# Side-chain swaps in a minibinder for Pseudomonas ATPase P

The target is ATPase P from Pseudomonas, possibly a single domain of it.

Target sequence: MLAIDIPGVGSLRLKHLICDYNGTLAVDGRLIDGVARRLEILGRTLALHVVTGDPLGTAEAELAALDVNLLVLSDDDQAIFKEDYLRTLGMNGVVAIGNGSNDRHMLQKSALGIAVIGPEGASSIALGAADLVALDILSALDMLTHPQRIITSLRC

Starting binder: MSEDEEVKKRLLKLIEEFGYEPVTEEELERFLKILKSDPDLEDELFSPSKDIRRRQVRAMYSIVRFEYRREKKRKQ

This is the structural model for those sequences.
């Protein structure tokens, strides 16, 4: 469990991380260098979930060595399912990371939403839904191991 | 039949209907804990929409199985 106390906002008690895969953790279907190690470290304090369409079919193989719950979605209603998954985990205990319009509901409704621009870009809808924006996935994941960065960005 | 027993029966029926493997009583209690955390989740098990029921059962089944696997690893 990751506890973050943000002056003027409140307290986060995070138990779960939900990530999209393509455009967030991966580029061209391959896990970005440095992501696997960060997820391994974060998996010691958070339960890790990847919920994605995976159109290239690479997510299972790329994530195989990590203790991650991977769900591969059909083409239909991905934003709705990501929200359903978030609700089932308990929204107040979840940090969500994504870059696409399909992430909009989970970014908005999670306890902490982080939009990642990254090498494939980001939907403006995802940017508007999130609480924080990171320039790349390594920076986003490092916020969770250095929570003072989150506190400084969100305190009011 | 108690409300919890009615929900358990509904959940077991849906797990079987959607082709998932049978669950233990311990796992079933974890499903109930999830459903009690948000009353909208329980209502969705009784939705007339098969798509709503399918998505909800898929999410819960996946999460409960993942939590069970992680707990067993820690105890070993």
């Amino acid at each position: 469990m990751l506890a973050i106390d943000i002056p003027g906002v409140g307290s986060l008690r995070l138990k779960h991380l939900i990530c999209d895969y393509n455009g967030t953790l991966a580029v061209d279907g391959r896990l970005i260098d440095g992501v696997a190690r960060r997820l391994e470290i974060l998996g010691r304090t958070l339960a890790l979930h990847v919920v994605t369409g995976d159109p290239l079919g690479t997510a299972e193989a790329e994530l195989a060595a990590l203790d991650v719950n991977l769900l591969v979605l059909s083409d239909d209603d991905q934003a709705i399912f990501k929200e359903d998954y978030l609700r089932t985990l308990g929204m107040n205990g979840v940090v969500a990371i994504g870059n696409g319009s399909n992430d909009r509901h989970m970014l908005q409704k999670s306890a902490l939403g982080i939009a990642v621009i990254g090498p494939e870009g980001a939907s403006s809808i995802a940017l508007g839904a999130a609480d924080l924006v990171a320039l790349d996935i390594l920076s986003a994941l490092d916020m969770l191991t250095h929570p003072q960065r989150i506190i400084t960005s969100l305190r009011c | 039949m108690s409300e919890d027993e009615e929900v358990k029966k509904r959940l077991l029926k849906l797990i079987e209907e959607f082709g998932y493997e049978p669950v233990t009583e311990e796992e079933l209690e974890r499903f109930l804990k999830i459903l009690k955390s948000d009353p909208d989740l329980e209502d969705e098990l009784f939705s007339p929409s098969k798509d709503i029921r399918r998505r909800q059962v898929r999410a819960m089944y996946s999460i409960v199985r993942f939590e069970y696997r992680r707990e067993k690893k820690r105890k070993q």

Every structure and outcome here is a computed prediction, and none comes from measured binding.

## Candidate 1

The binder receives isoleucine in place of Ala59, a fourth-helix residue resting against the target's Phe81, Tyr85 and Thr88. Predicted affinity is higher. Isoleucine keeps those partners and adds target Asp84, although the binder's Arg58, Met60 and Ser62 shed or exchange contacts. The larger, branched side chain probably fills this mostly nonpolar patch better, and this candidate becomes the parent for subsequent swaps.

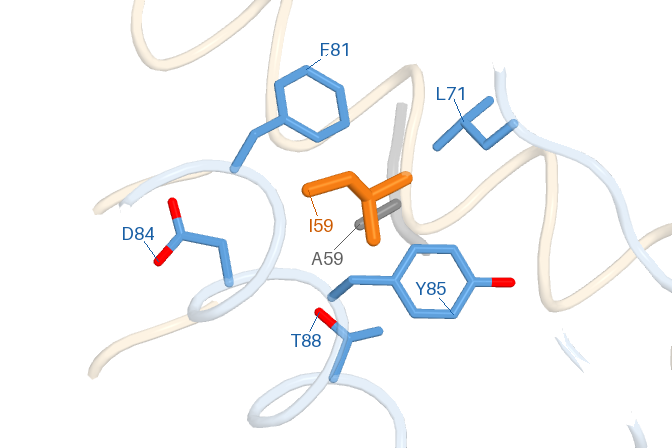
Isoleucine (orange) in place of Ala59 (gray), with target Leu71, Phe81, Asp84, Tyr85 and Thr88 (blue). Here and below, any dashes link polar atoms that lie close in one sampled model; only those that persist from model to model count as bonds in the text.

## Candidate 2

Next comes aspartate in place of the binder's Glu67, which grazes target His16 from the fourth helix. The prediction is essentially unchanged, so the parent stays. The shorter acid has no lasting partner, while binder Arg70 trades a hydrogen bond to target Leu46 for a salt bridge to target Asp67. The His16 contact appears to matter little.

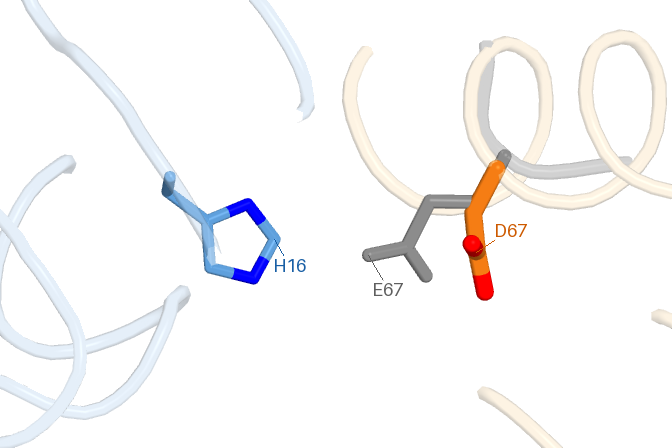
Aspartate in place of Glu67, beside target His16.

## Candidate 3

This swap puts phenylalanine in place of Arg70, a fourth-helix residue that hydrogen-bonds to the target backbone at Gly43 and Leu46 and leans on Ala47. Predicted affinity decreases sharply, and the swap is dropped. The ring touches target Leu46 and Ala47 but cannot donate hydrogen bonds, which suggests that this site needs a polar partner for its backbone oxygens.

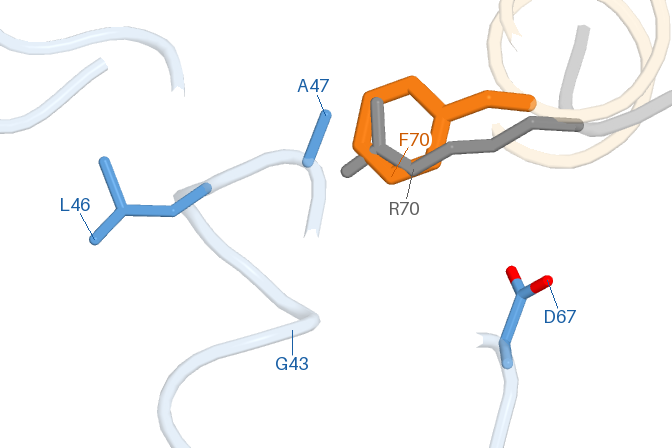
Phenylalanine in place of Arg70, with target Gly43, Leu46, Ala47 and Asp67.

## Candidate 4

The binder's third helix takes tryptophan in place of Leu41, which brushes target Arg87 and Thr88. This candidate underperforms in silico and is set aside. Tryptophan finds no steady partner, and binder Ile34 leaves target Thr88, though binder Gln56 gains a hydrogen bond to target Asp84. The large ring may fit poorly where leucine sits.

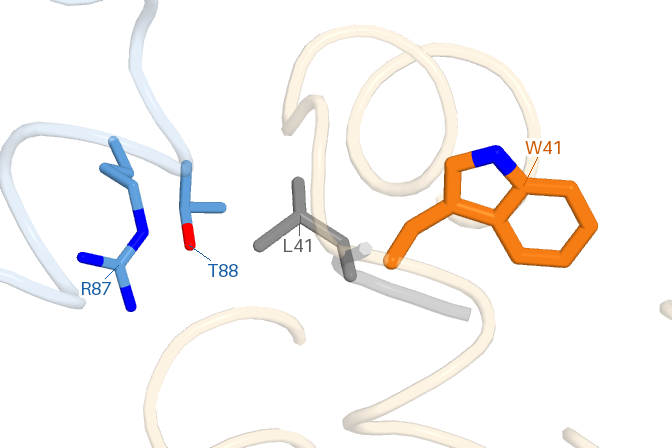
Tryptophan in place of Leu41, near target Arg87 and Thr88.

## Candidate 5

A binder loop gets serine in place of Asp38, which forms a salt bridge with target Arg87. The candidate comes out level in the prediction, leaving the parent in place. Serine makes no stable contact, binder Ile34 loses target Thr88, and binder Lys73 pairs with target Asp67. The loop's salt bridge seems dispensable, perhaps because water competes for exposed charges.

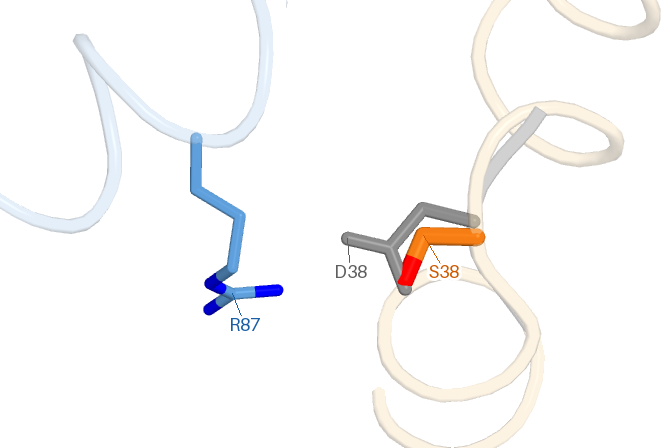
Serine in place of Asp38, near target Arg87.

## Candidate 6

Here the swap is glutamate in place of the binder's Ile59, which nestles among target Phe81, Asp84, Tyr85 and Thr88. By the model, this candidate is far less likely to bind, and isoleucine stays. No reliable binding arrangement emerges, so new contacts cannot be described. Burying a negative charge among aromatic rings and next to Asp84 is a plausible cause.

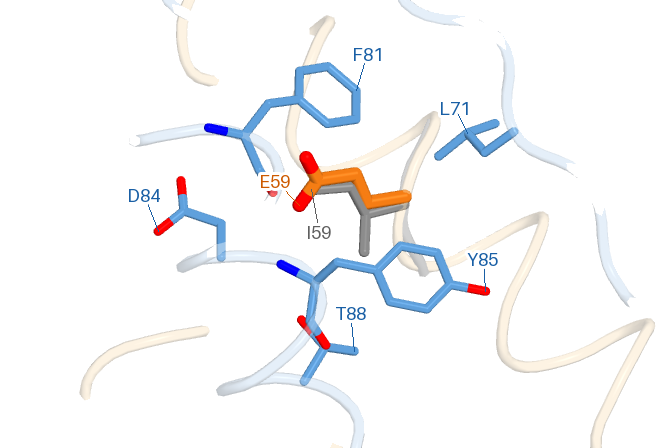
Glutamate in place of Ile59, overlaid on the parent's pose, with target Leu71, Phe81, Asp84, Tyr85 and Thr88.

## Candidate 7

The fourth helix receives tyrosine in place of Ser62, which makes both side-chain and backbone hydrogen bonds with target Asn69. Predicted affinity is much lower, and the parent is kept. Tyrosine retains the backbone bond and reaches target Leu71, but the side-chain bond disappears. A small hydroxyl probably suits this close approach to the target's strand better than a bulky ring.

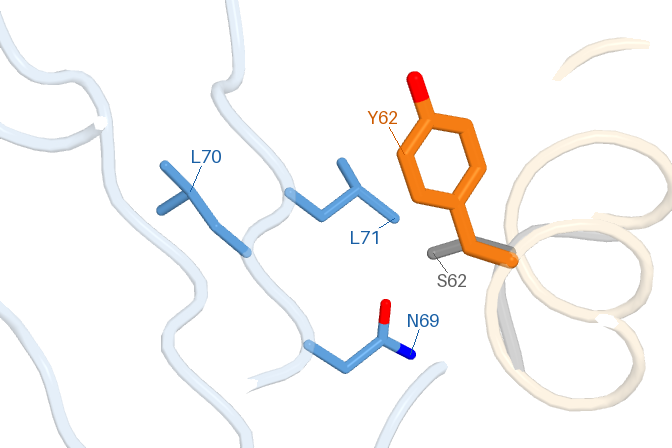
Tyrosine in place of Ser62, with target Asn69, Leu70 and Leu71.

## Candidate 8

Near the end of the same helix, the binder gets phenylalanine in place of Lys73, which only skims target Asp67. The candidate falls far behind in the prediction and is discarded. Phenylalanine holds no contact, and the binder shifts on the target. Losing so faint a contact hardly explains the drop, though an aromatic ring may be ill suited to this polar edge.

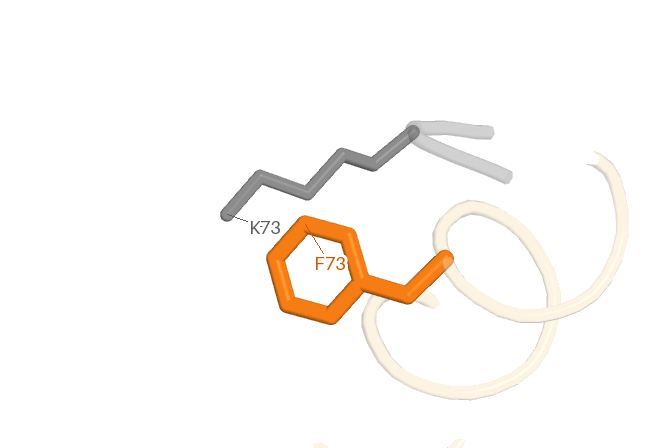
Phenylalanine in place of Lys73, with the parent overlaid on the new pose and no target residue near enough to draw.

## Candidate 9

This candidate carries tryptophan in place of Asp38, the binder loop residue paired with target Arg87. Predicted affinity decreases, so aspartate remains. The ring lies against target Arg87 and Met91, and binder Gln56 engages target Asp84, while binder Arg70 loses its bond to target Leu46. Since serine gives up the salt bridge at no evident cost, tryptophan's bulk or greasiness is the likelier problem.

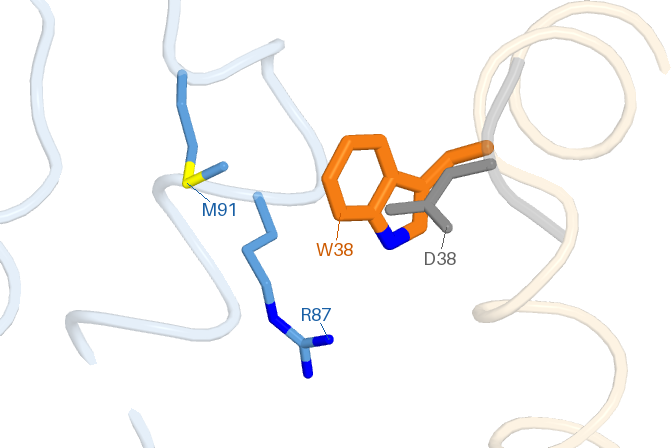
Tryptophan in place of Asp38, with target Arg87 and Met91.

## Candidate 10

The same loop now takes glutamate in place of Asp38, the partner of target Arg87. In silico it performs about as well as the parent, which is retained. Glutamate touches Arg87 without forming a salt bridge, and binder Gln56 again engages target Asp84. This position appears to accept various modestly sized polar residues.

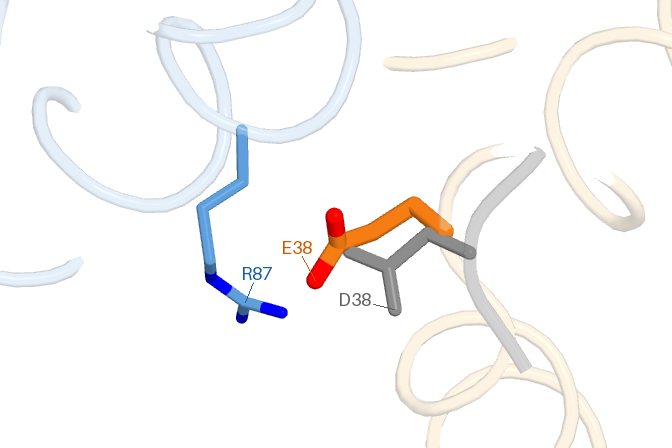
Glutamate in place of Asp38, beside target Arg87.

## Candidate 11

The binder gets leucine in place of Ile59, whose target neighbours are Phe81, Asp84, Tyr85 and Thr88. This candidate comes out behind in the prediction and is not carried forward. Leucine keeps Asp84 and Tyr85 but loses Phe81 and Thr88. The two side chains are isomers, so shape probably decides: isoleucine branches nearer the backbone and covers more of the patch.

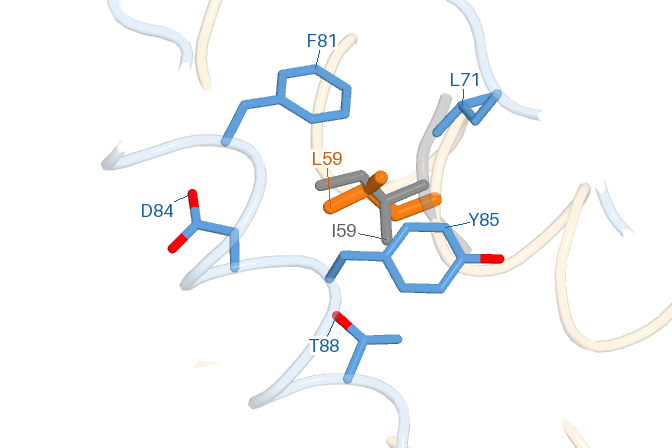
Leucine in place of Ile59, with target Leu71, Phe81, Asp84, Tyr85 and Thr88.

## Candidate 12

This swap places methionine in place of Gln56, a fourth-helix residue in glancing contact with target Asp84 and Thr88. Predicted affinity increases. Methionine settles against Asp84, and the other contacts hold. Its flexible, nonpolar chain may cover the target's helix at a smaller cost in lost water interactions than glutamine's amide. This candidate, which also carries Ile59, becomes the parent.

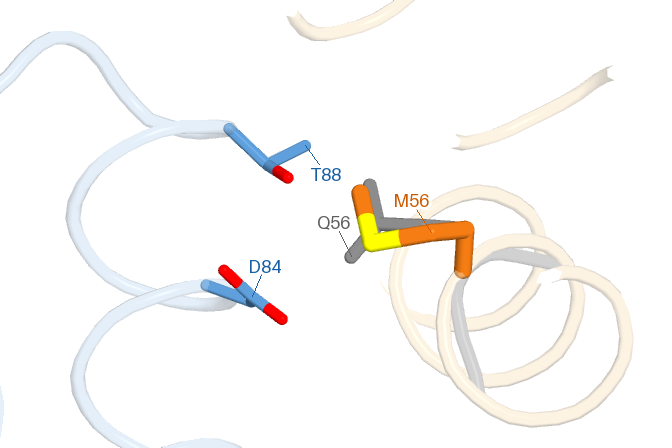
Methionine in place of Gln56, with target Asp84 and Thr88.

## Candidate 13

The third helix receives tyrosine in place of Leu41, which in this parent rests against target Arg87. The model rates the candidate less likely to bind, so leucine stays. Tyrosine makes a hydrogen bond to target Thr88 but gives up Arg87. As with tryptophan, an aromatic ring seems a poor substitute for leucine's compact shape.

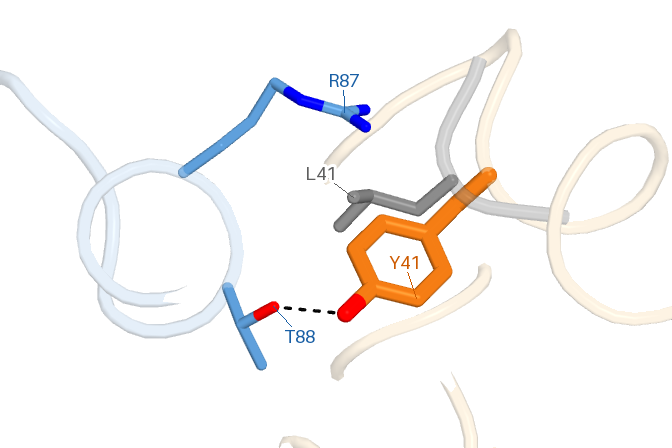
Tyrosine in place of Leu41, with target Arg87 and Thr88.

## Candidate 14

Next is asparagine in place of the binder's Lys73, which now forms a salt bridge with target Asp67. Predicted affinity holds steady, and the parent is unchanged. Asparagine has no persistent partner, so the bridge probably contributes little. Taken with the phenylalanine result, this suggests that polarity matters more here than charge.

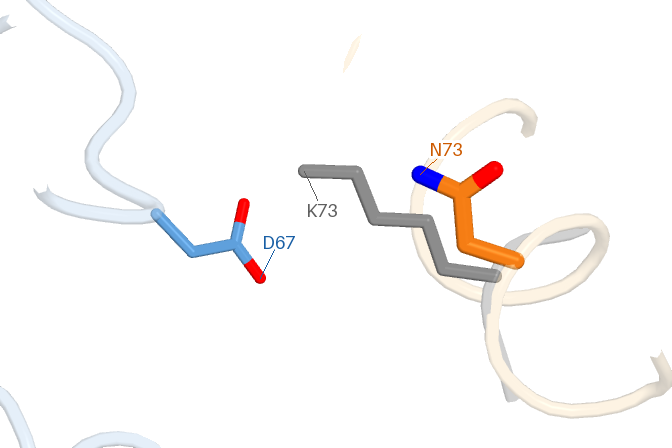
Asparagine in place of Lys73, near target Asp67.

## Candidate 15

The fourth helix takes leucine in place of Phe66, whose ring spans target His49, Asp67, Val68 and Asn69. The candidate underperforms badly in silico and is dropped. Leucine reaches only Asn69, and binder Arg70 loses its bond to target Gly43, with a new salt bridge between binder Asp40 and target Arg87 failing to compensate. This surface apparently needs a broad, flat side chain.

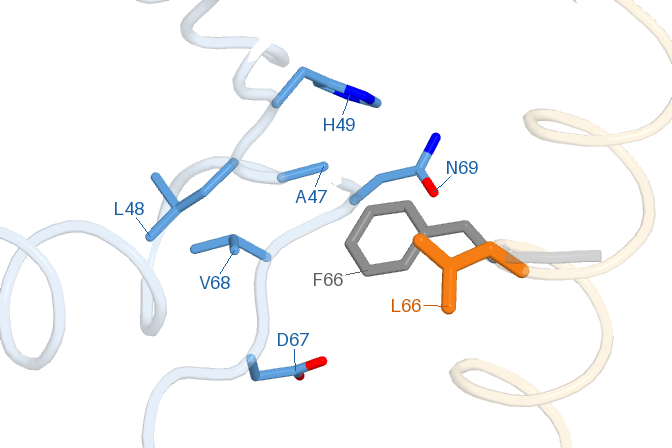
Leucine in place of Phe66, with target Ala47, Leu48, His49, Asp67, Val68 and Asn69.

## Candidate 16

The binder receives lysine in place of Leu41, which lies against target Arg87. Predicted affinity is far lower, and the parent stands. Lysine makes no lasting contact, the binder's Asp38 loses Arg87, and its Ile34 loses target Thr88, which binder Phe18 now touches. Repulsion between lysine and Arg87 may compound the loss of leucine's nonpolar fit.

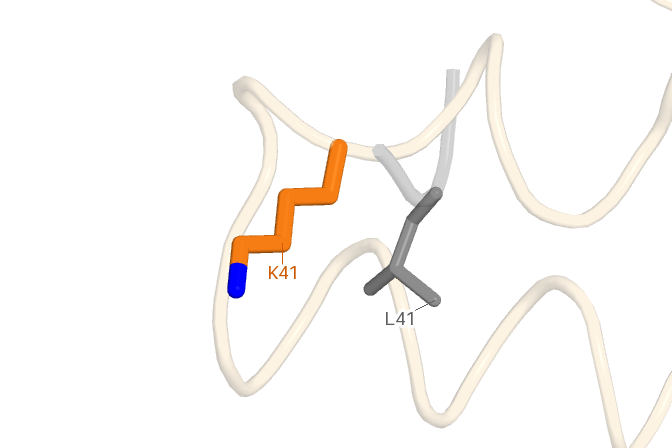
Lysine in place of Leu41, with the parent overlaid on the new pose and no target residue near enough to draw.

## The resulting design

The best design is candidate 12, with isoleucine in place of Ala59 and methionine in place of Gln56. It comes out far ahead of the starting binder in the prediction, and its interface is modelled with confidence.

Final binder: MSEDEEVKKRLLKLIEEFGYEPVTEEELERFLKILKSDPDLEDELFSPSKDIRRRMVRIMYSIVRFEYRREKKRKQ

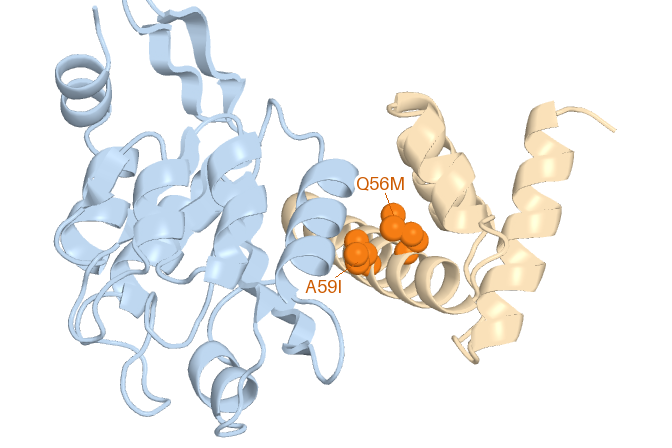
The final complex, with the target in pale blue, the binder in pale orange and the changed side chains as orange spheres.

## What the predictions favor

The binder's fourth helix carries most of the interface. Against the target helix bearing Phe81, Asp84, Tyr85 and Thr88, the predictions favor isoleucine at binder position 59 and flexible, nonpolar methionine at 56. Further along, they favor a small hydroxyl at 62 for target Asn69, an aromatic ring at 66 beside target His49 and Val68, and arginine at 70 for the target backbone at Gly43 and Leu46. The binder's Arg55, Arg58 and Ile63 also make contacts, but no swap tests them.

Off that helix, leucine is preferred at binder position 41, beside target Arg87. Positions 38, 67 and 73 tolerate the polar swaps tried. The predictions argue against aromatic rings at 38, 41, 62, 70 and 73, leucine at 59 or 66, a negative charge at 59 and a positive charge at 41.